Q: How does an antibody grip a helical surface where a few hydrophobic side chains lie among many charges of both signs? The target is a Chryseobacterium protein containing the C-terminal domain of the chromosomal replication initiator DnaA.

Target sequence: MSDKSSVLKKVKKIVSTEVGITGAELVSQCRKQEFVYARMIFTCICNKRFGITQKEIAEYLKLKQPMISLYLSNTVKDLQHNERFRRKYNACYDRLNKLEEFHDKIEARNRILSK

Starting antibody Fv: VH: QVQLVQSGAEVKKPGASVKVSCKASGYTFTRYDMVWVRQAPGQGLEWMGDLMVFFGIPFYSENFKGRVTMTRDTSTSTVYMELSSLRSEDTAVYYCARAYPSYKRFTHWGQGTLVTVSS VL: DIQMTQSPSSLSASVGDRVTITCQASQDISKYLSWYQQKPGKAPKLLIYYADRLEDGVPSRFSGSGSGQDYTLTISSLQPEDFATYYCLQSDDTQSTFGQGTKLEIK

The predicted pose of the binder on its target:
Amino acid sequence: MSDKSSVLKKVKKIVSTEVGITGAELVSQCRKQEFVYARMIFTCICNKRFGITQKEIAEYLKLKQPMISLYLSNTVKDLQHNERFRRKYNACYDRLNKLEEFHDKIEARNRILSK
Amino acid sequence: QVQLVQSGAEVKKPGASVKVSCKASGYTFTRYDMVWVRQAPGQGLEWMGDLMVFFGIPFYSENFKGRVTMTRDTSTSTVYMELSSLRSEDTAVYYCARAYPSYKRFTHWGQGTLVTVSS
Amino acid sequence: DIQMTQSPSSLSASVGDRVTITCQASQDISKYLSWYQQKPGKAPKLLIYYADRLEDGVPSRFSGSGSGQDYTLTISSLQPEDFATYYCLQSDDTQSTFGQGTKLEIK
Repeated sequence: MSDKSSVLKKVKKIVSTEVGITGAELVSQCRKQEFVYARMIFTCICNKRFGITQKEIAEYLKLKQPMISLYLSNTVKDLQHNERFRRKYNACYDRLNKLEEFHDKIEARNRILSK
Repeated sequence: QVQLVQSGAEVKKPGASVKVSCKASGYTFTRYDMVWVRQAPGQGLEWMGDLMVFFGIPFYSENFKGRVTMTRDTSTSTVYMELSSLRSEDTAVYYCARAYPSYKRFTHWGQGTLVTVSS
Repeated sequence: DIQMTQSPSSLSASVGDRVTITCQASQDISKYLSWYQQKPGKAPKLLIYYADRLEDGVPSRFSGSGSGQDYTLTISSLQPEDFATYYCLQSDDTQSTFGQGTKLEIK
């Protein structure tokens, strides 16, 4: 329950930072290209990496579920054909990986210390 | 710990194909990309392509002119590189490496697979 | 296609020397350049990425610099374990290209 909310907030912060928009702009209804790209990256990471359902993402973004499905299919196309989009997606993904690597080191250290 | 273990050496005739595997362990396979790099005997490194592992989206070197295919099997944490229409100049050691997508940092490498193409 | 011209192709140096290796790209690559070290029979090892960022665990005697088309790897005080072949790699686009390599030999 709380894990989904914290994931959504974390991914929103990372994606908005890397795209260069605010978190409020990411969750807005504005169709400016940078905001749409941010929502697409947010949607893809939440759904594909963290298993957040399309319905839950639609509720968070205040969009209809067919729009979430469209975001997912368009993300695959843009990763193949749109260098600007791909660079931003990759930066978000690397940031998440770096955070997980740091967290894994902390957890490994805590296990050793608790013994 | 991150480990990439490649399939064994192969000997092929010109015109055949070779498929080299790279099995990953010690990390979440779909969260990093994979690169393939080869090195002919006594020669430098040659980039062959990247694979966005999560989506299975490849980016191939134009130097291979449609002869290379990169795929993965997420259920076995394995990436494959297939090179077709082999020529004697394709004799090389083939490496896989784990990559961060940004900056193309190739941080962990497989042991290499020698492919020999001879008549 | 972006071509990378690496110089020199080989050099001899003594322990303690300062060594400089250069790569020139055929077009602006916006610092998307990395440096790799390779010893015989071994896989390459990443030293520097994004022109001037030192990879974790790489000794501080290695440094990188450059922008645009011109990039430099410097080893400030050569050590016995630094005799190897060095490669630059550009990846500013969907294509990546290694330089032809610089073989650094003991004098």

A: It has to cover the nonpolar surface while leaving charged groups either paired or in water. Every structure here is computed, and each mutation's effect is inferred from a model's assessment of the interface, not measured. Numbering runs sequentially along each chain rather than following an antibody scheme.

Q: What does alanine in place of heavy-chain Ser102, in CDR-H3, do?

A: The predicted effect is positive, and this becomes the current lead. Serine hydrogen-bonds to target Asp94 and the Ala91 backbone, whereas alanine packs against Asn90 and Asp94. A small nonpolar group may fit this helix face better than a hydroxyl.

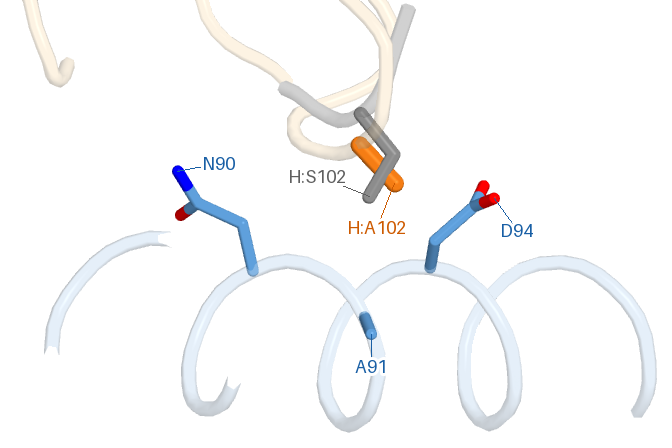
Alanine (orange) in place of heavy-chain Ser102 (gray), with target Asn90, Ala91 and Asp94 (blue). Throughout, dashed lines are the polar contacts of just the one model drawn; the text counts only contacts that most of the models share.

Q: And tryptophan in place of heavy-chain Phe59, in CDR-H2?

A: The calculation disfavors it. Phenylalanine rests against target Gln80 and Arg86, but tryptophan keeps only Arg86, suggesting that the larger ring sits less well.

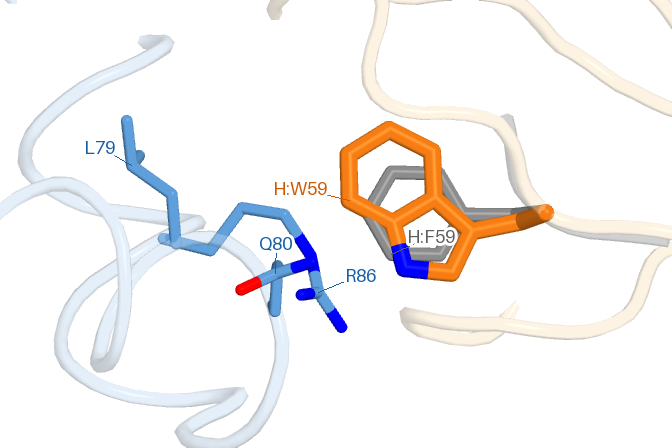
Tryptophan in place of heavy-chain Phe59, with target Leu79, Gln80 and Arg86.

Q: What about serine in place of heavy-chain Arg31, in CDR-H1, with leucine in place of heavy-chain Phe55, in CDR-H2?

A: The predicted effect is strongly negative. Serine keeps a backbone hydrogen bond to target Asn97 but loses the Glu100 salt bridge and Arg49 packing. Phenylalanine covers the target's hydrophobic Cys44, Val76, Leu79 and Tyr89, while leucine reaches only Cys44. Uncovering that patch is a plausible cost, though neither mutation is isolated.

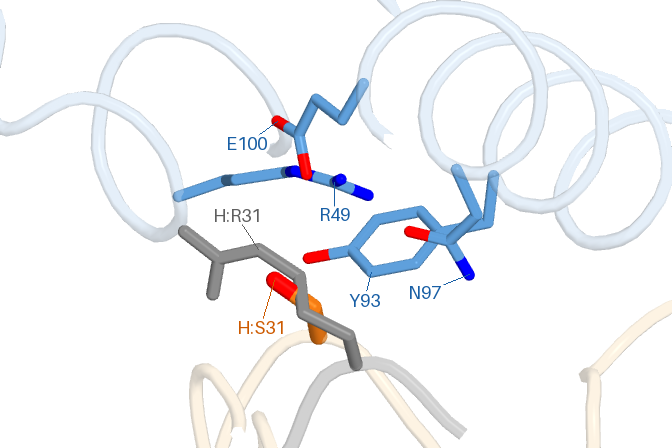
Serine in place of heavy-chain Arg31, with target Arg49, Asn97 and Glu100.

Q: How does asparagine in place of heavy-chain Arg31 fare?

A: The prediction hardly moves, so the current lead stays. Asparagine retains the contacts with target Arg49 and Asn97. Losing the Glu100 salt bridge may be offset by removing a positive charge beside Arg49.

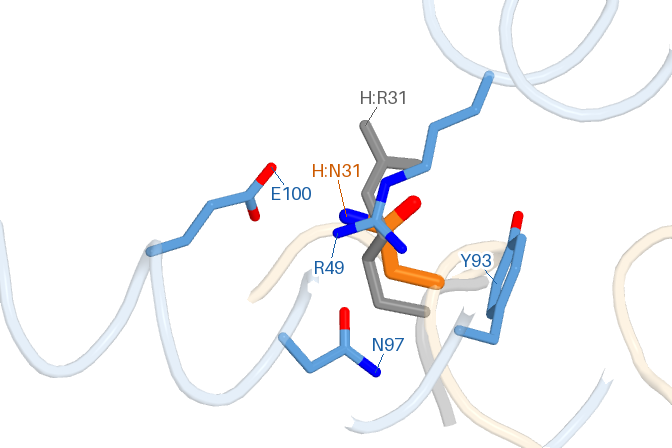
Asparagine in place of heavy-chain Arg31, with target Arg49, Asn97 and Glu100.

Q: And tyrosine in place of both heavy-chain Arg31 and light-chain Asp92, the latter in CDR-L3?

A: The pair is about neutral and is not kept. Salt bridges to target Glu100 and Arg87 disappear, while Arg49 packing and backbone hydrogen bonds to Asn97 and Arg87 persist. Neither bridge appears essential.

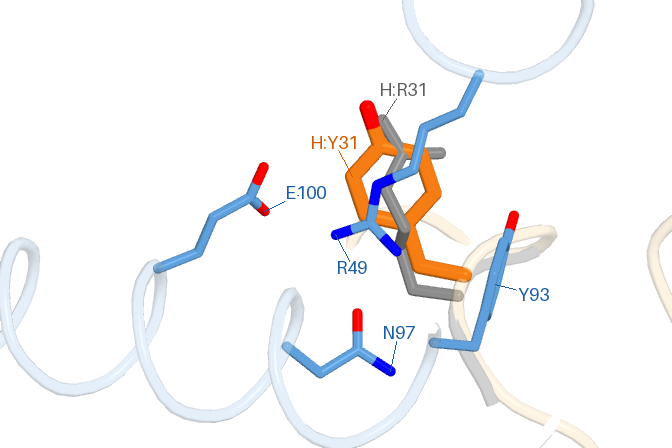
Tyrosine in place of heavy-chain Arg31, with target Arg49, Asn97 and Glu100.

Q: What comes of valine in place of heavy-chain Tyr100, in CDR-H3, with tryptophan in place of light-chain Tyr49, in the framework?

A: This trial is heavily disfavored by the calculation. Heavy-chain Tyr100 lies against target Asp94 and Glu101 and hydrogen-bonds to the latter; valine only grazes Asp94. The light-chain tyrosine brushes target Lys98, and tryptophan makes no lasting contact. The heavy-chain loss looks more serious, but either mutation could contribute.

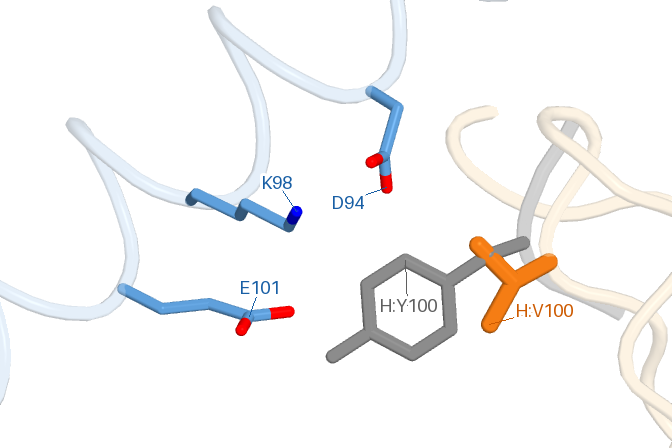
Valine in place of heavy-chain Tyr100, with target Asp94, Lys98 and Glu101.

Q: What about methionine in place of heavy-chain Phe59, with isoleucine in place of heavy-chain Tyr100?

A: Their predicted effect is strongly negative. The mutations remove rings that meet target Gln80, Arg86, Asp94 and Glu101. The model cannot place this antibody reliably, so its new contacts are unknown.

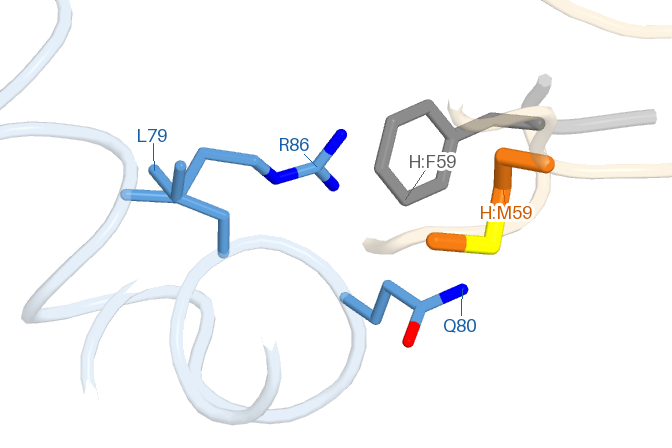
Methionine in place of heavy-chain Phe59, with target Leu79, Gln80 and Arg86.

Q: And alanine in place of heavy-chain Pro101, in CDR-H3?

A: The calculation is indifferent, and proline stays. Both residues touch target Asn90, and alanine adds a backbone hydrogen bond to Asp94. Proline's rigidity seems dispensable.

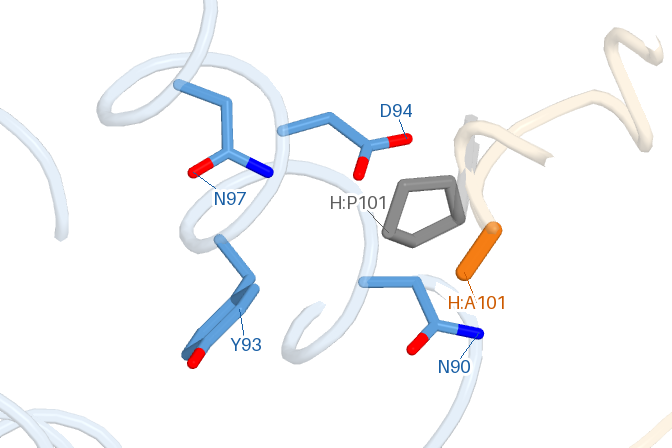
Alanine in place of heavy-chain Pro101, with target Asn90 and Asp94.

Q: What happens with asparagine in place of heavy-chain Arg31 plus methionine in place of heavy-chain Phe54, in CDR-H2?

A: The pair is favored by the calculation, and both enter the current lead. Asparagine again keeps target Arg49 and Asn97 while giving up Glu100. Since it is neutral alone, methionine probably supplies the gain, at least in this pairing. Methionine packs against target Lys48 just as phenylalanine does, so its own contacts do not explain why, although neighboring heavy-chain Phe55 now reaches Lys48 too.

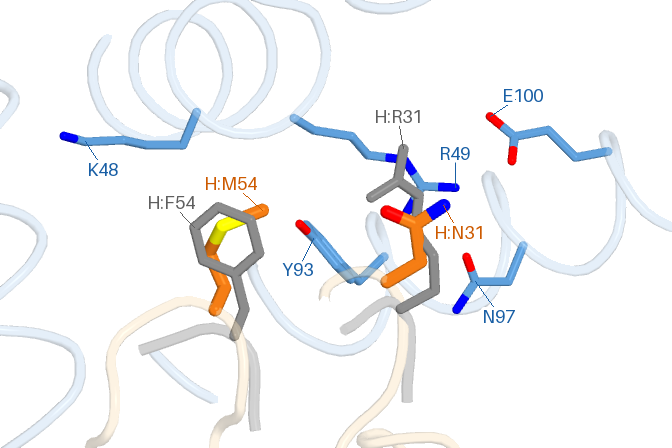
Asparagine and methionine in place of heavy-chain Arg31 and Phe54, with target Lys48, Arg49 and Asn97.

Q: What does glycine in place of light-chain Asp92 do?

A: It makes no appreciable predicted difference and is not adopted. In the current lead, aspartate only skims target Arg87, so there may be little to lose. Glycine hydrogen-bonds to that arginine through its backbone.

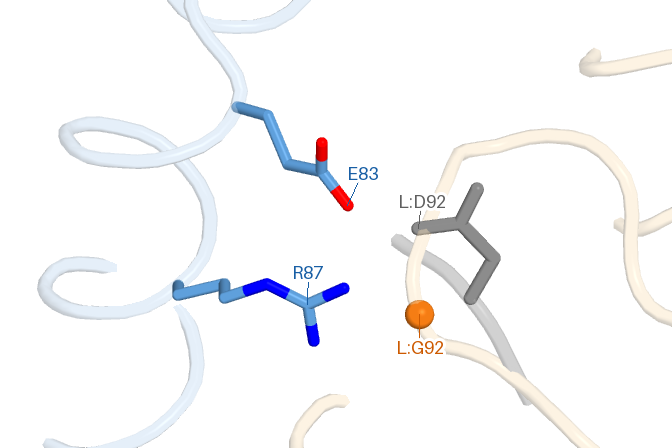
Glycine in place of light-chain Asp92, with target Glu83 and Arg87.

Q: And arginine in place of heavy-chain Phe55?

A: Here the predicted effect is negative. Arginine keeps target Cys44 and Lys48 but loses Val76, Leu79 and Tyr89. It probably pays both for abandoning hydrophobic surface and for bringing positive charge close to Lys48.

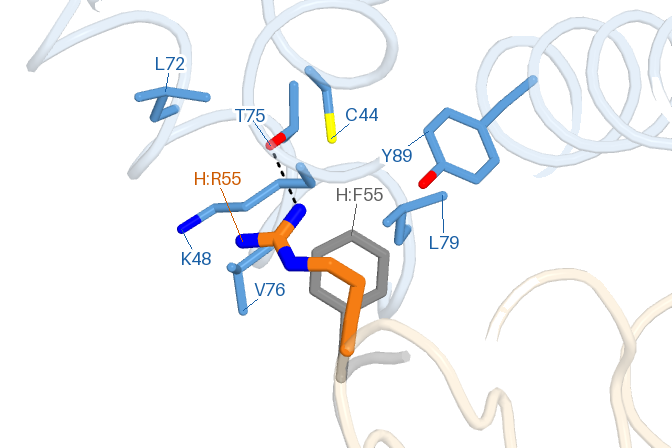
Arginine in place of heavy-chain Phe55, with target Cys44, Lys48, Val76, Leu79 and Tyr89.

Q: How about threonine in place of heavy-chain Phe59, with methionine in place of heavy-chain Ala102?

A: The calculation disfavors the combination. Threonine scarcely reaches target Arg86, where phenylalanine packs. Methionine adds target Ala91 to the Asn90 and Asp94 packing but loses the backbone hydrogen bond that alanine makes to Asp94 in the current lead. Either the missing ring or the added bulk could be responsible.

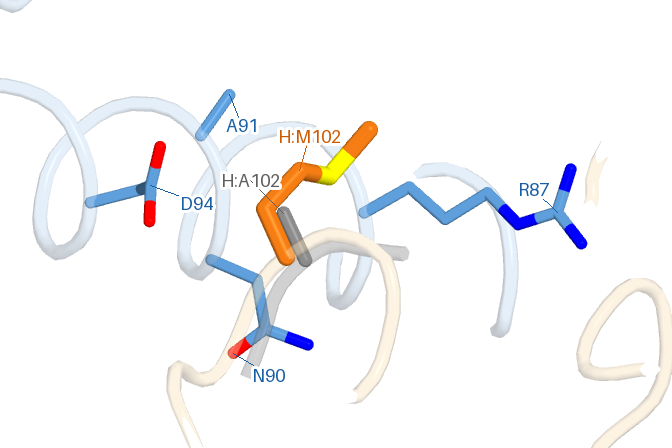
Methionine in place of heavy-chain Ala102, with target Asn90, Ala91 and Asp94.

Q: And tyrosine in place of heavy-chain Pro101?

A: Its predicted effect is negative. Tyrosine extends proline's contact with target Asn90 to Tyr89 and Tyr93, and its backbone hydrogen-bonds to Asp94. However, heavy-chain Ala102 stops packing against Asp94, so the large ring may displace its own loop.

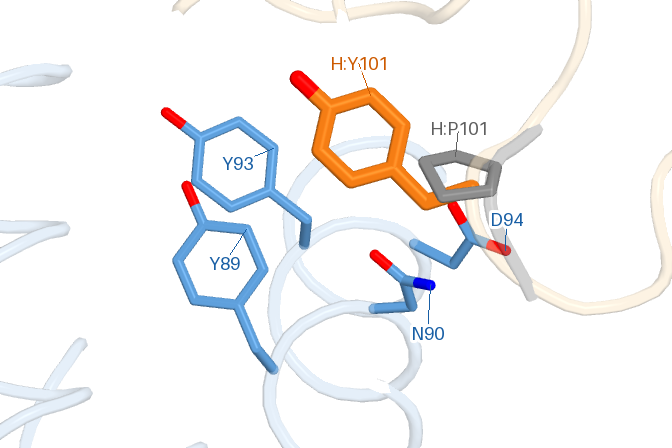
Tyrosine in place of heavy-chain Pro101, with target Tyr89, Asn90, Tyr93 and Asp94.

Q: What about leucine in place of heavy-chain Tyr103, in CDR-H3?

A: The predicted effect is positive, and leucine joins the current lead. Tyrosine has no consistent contact, whereas leucine's backbone hydrogen-bonds to target Asp94. Light-chain Asp92 also regains its salt bridge with target Arg87. The benefit may come from how the loop settles rather than from direct side-chain contact.

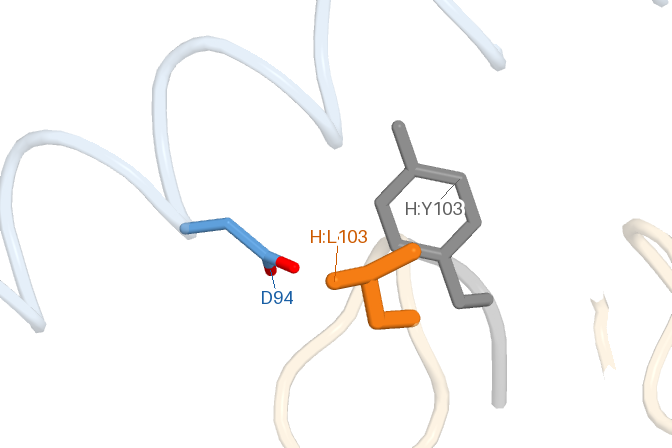
Leucine in place of heavy-chain Tyr103, with target Asp94.

Q: And tryptophan in place of heavy-chain Asn31, with tyrosine in place of heavy-chain Met54?

A: Together they are strongly disfavored by the calculation. Tryptophan keeps target Arg49 and Asn97 and adds Glu100, while tyrosine keeps Lys48. Elsewhere, heavy-chain Phe55 loses target Lys48, and heavy-chain Leu103 loses its bond to target Asp94. The two bulky rings may shift the whole interface.

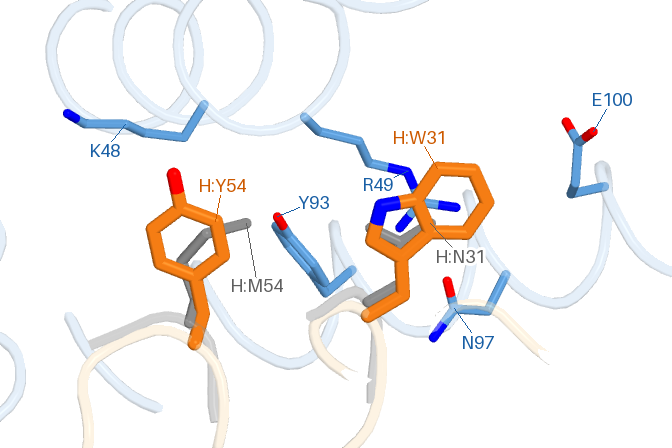
Tryptophan and tyrosine in place of heavy-chain Asn31 and Met54, with target Lys48, Arg49 and Glu100.

Q: Which design comes out best overall?

A: The one with four heavy-chain mutations: asparagine in place of Arg31, methionine in place of Phe54, alanine in place of Ser102 and leucine in place of Tyr103. It is strongly favored over the start, and its interface is predicted with confidence.

Final sequence: VH: QVQLVQSGAEVKKPGASVKVSCKASGYTFTNYDMVWVRQAPGQGLEWMGDLMVMFGIPFYSENFKGRVTMTRDTSTSTVYMELSSLRSEDTAVYYCARAYPALKRFTHWGQGTLVTVSS VL: DIQMTQSPSSLSASVGDRVTITCQASQDISKYLSWYQQKPGKAPKLLIYYADRLEDGVPSRFSGSGSGQDYTLTISSLQPEDFATYYCLQSDDTQSTFGQGTKLEIK

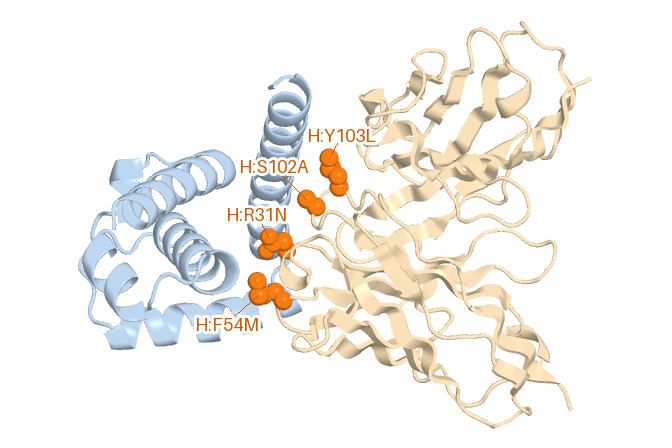
The final complex, with the target pale blue, the antibody pale orange and mutated side chains as orange spheres.

Q: So what does this target want from a binder?

A: The predictions favor an interface carried mainly by the heavy chain: its Phe55 on the hydrophobic patch around target Val76 and Leu79, its Phe59 against target Arg86, and its Tyr100 hydrogen-bonded to target Glu101. They also favor compact residues at heavy-chain 101 and 102 and leucine at 103, with the loop backbone meeting target Asp94, plus flexible methionine at heavy-chain 54 alongside asparagine at 31. The light chain meets target Arg86 and Arg87, though charge at light-chain 92, as at heavy-chain 31, appears optional.

In the heavy chain, the predictions argue against positive charge at 55, larger rings at 59 or 101, tryptophan at 31 paired with tyrosine at 54, and combinations that strip the aromatics from 55, 59 or 100.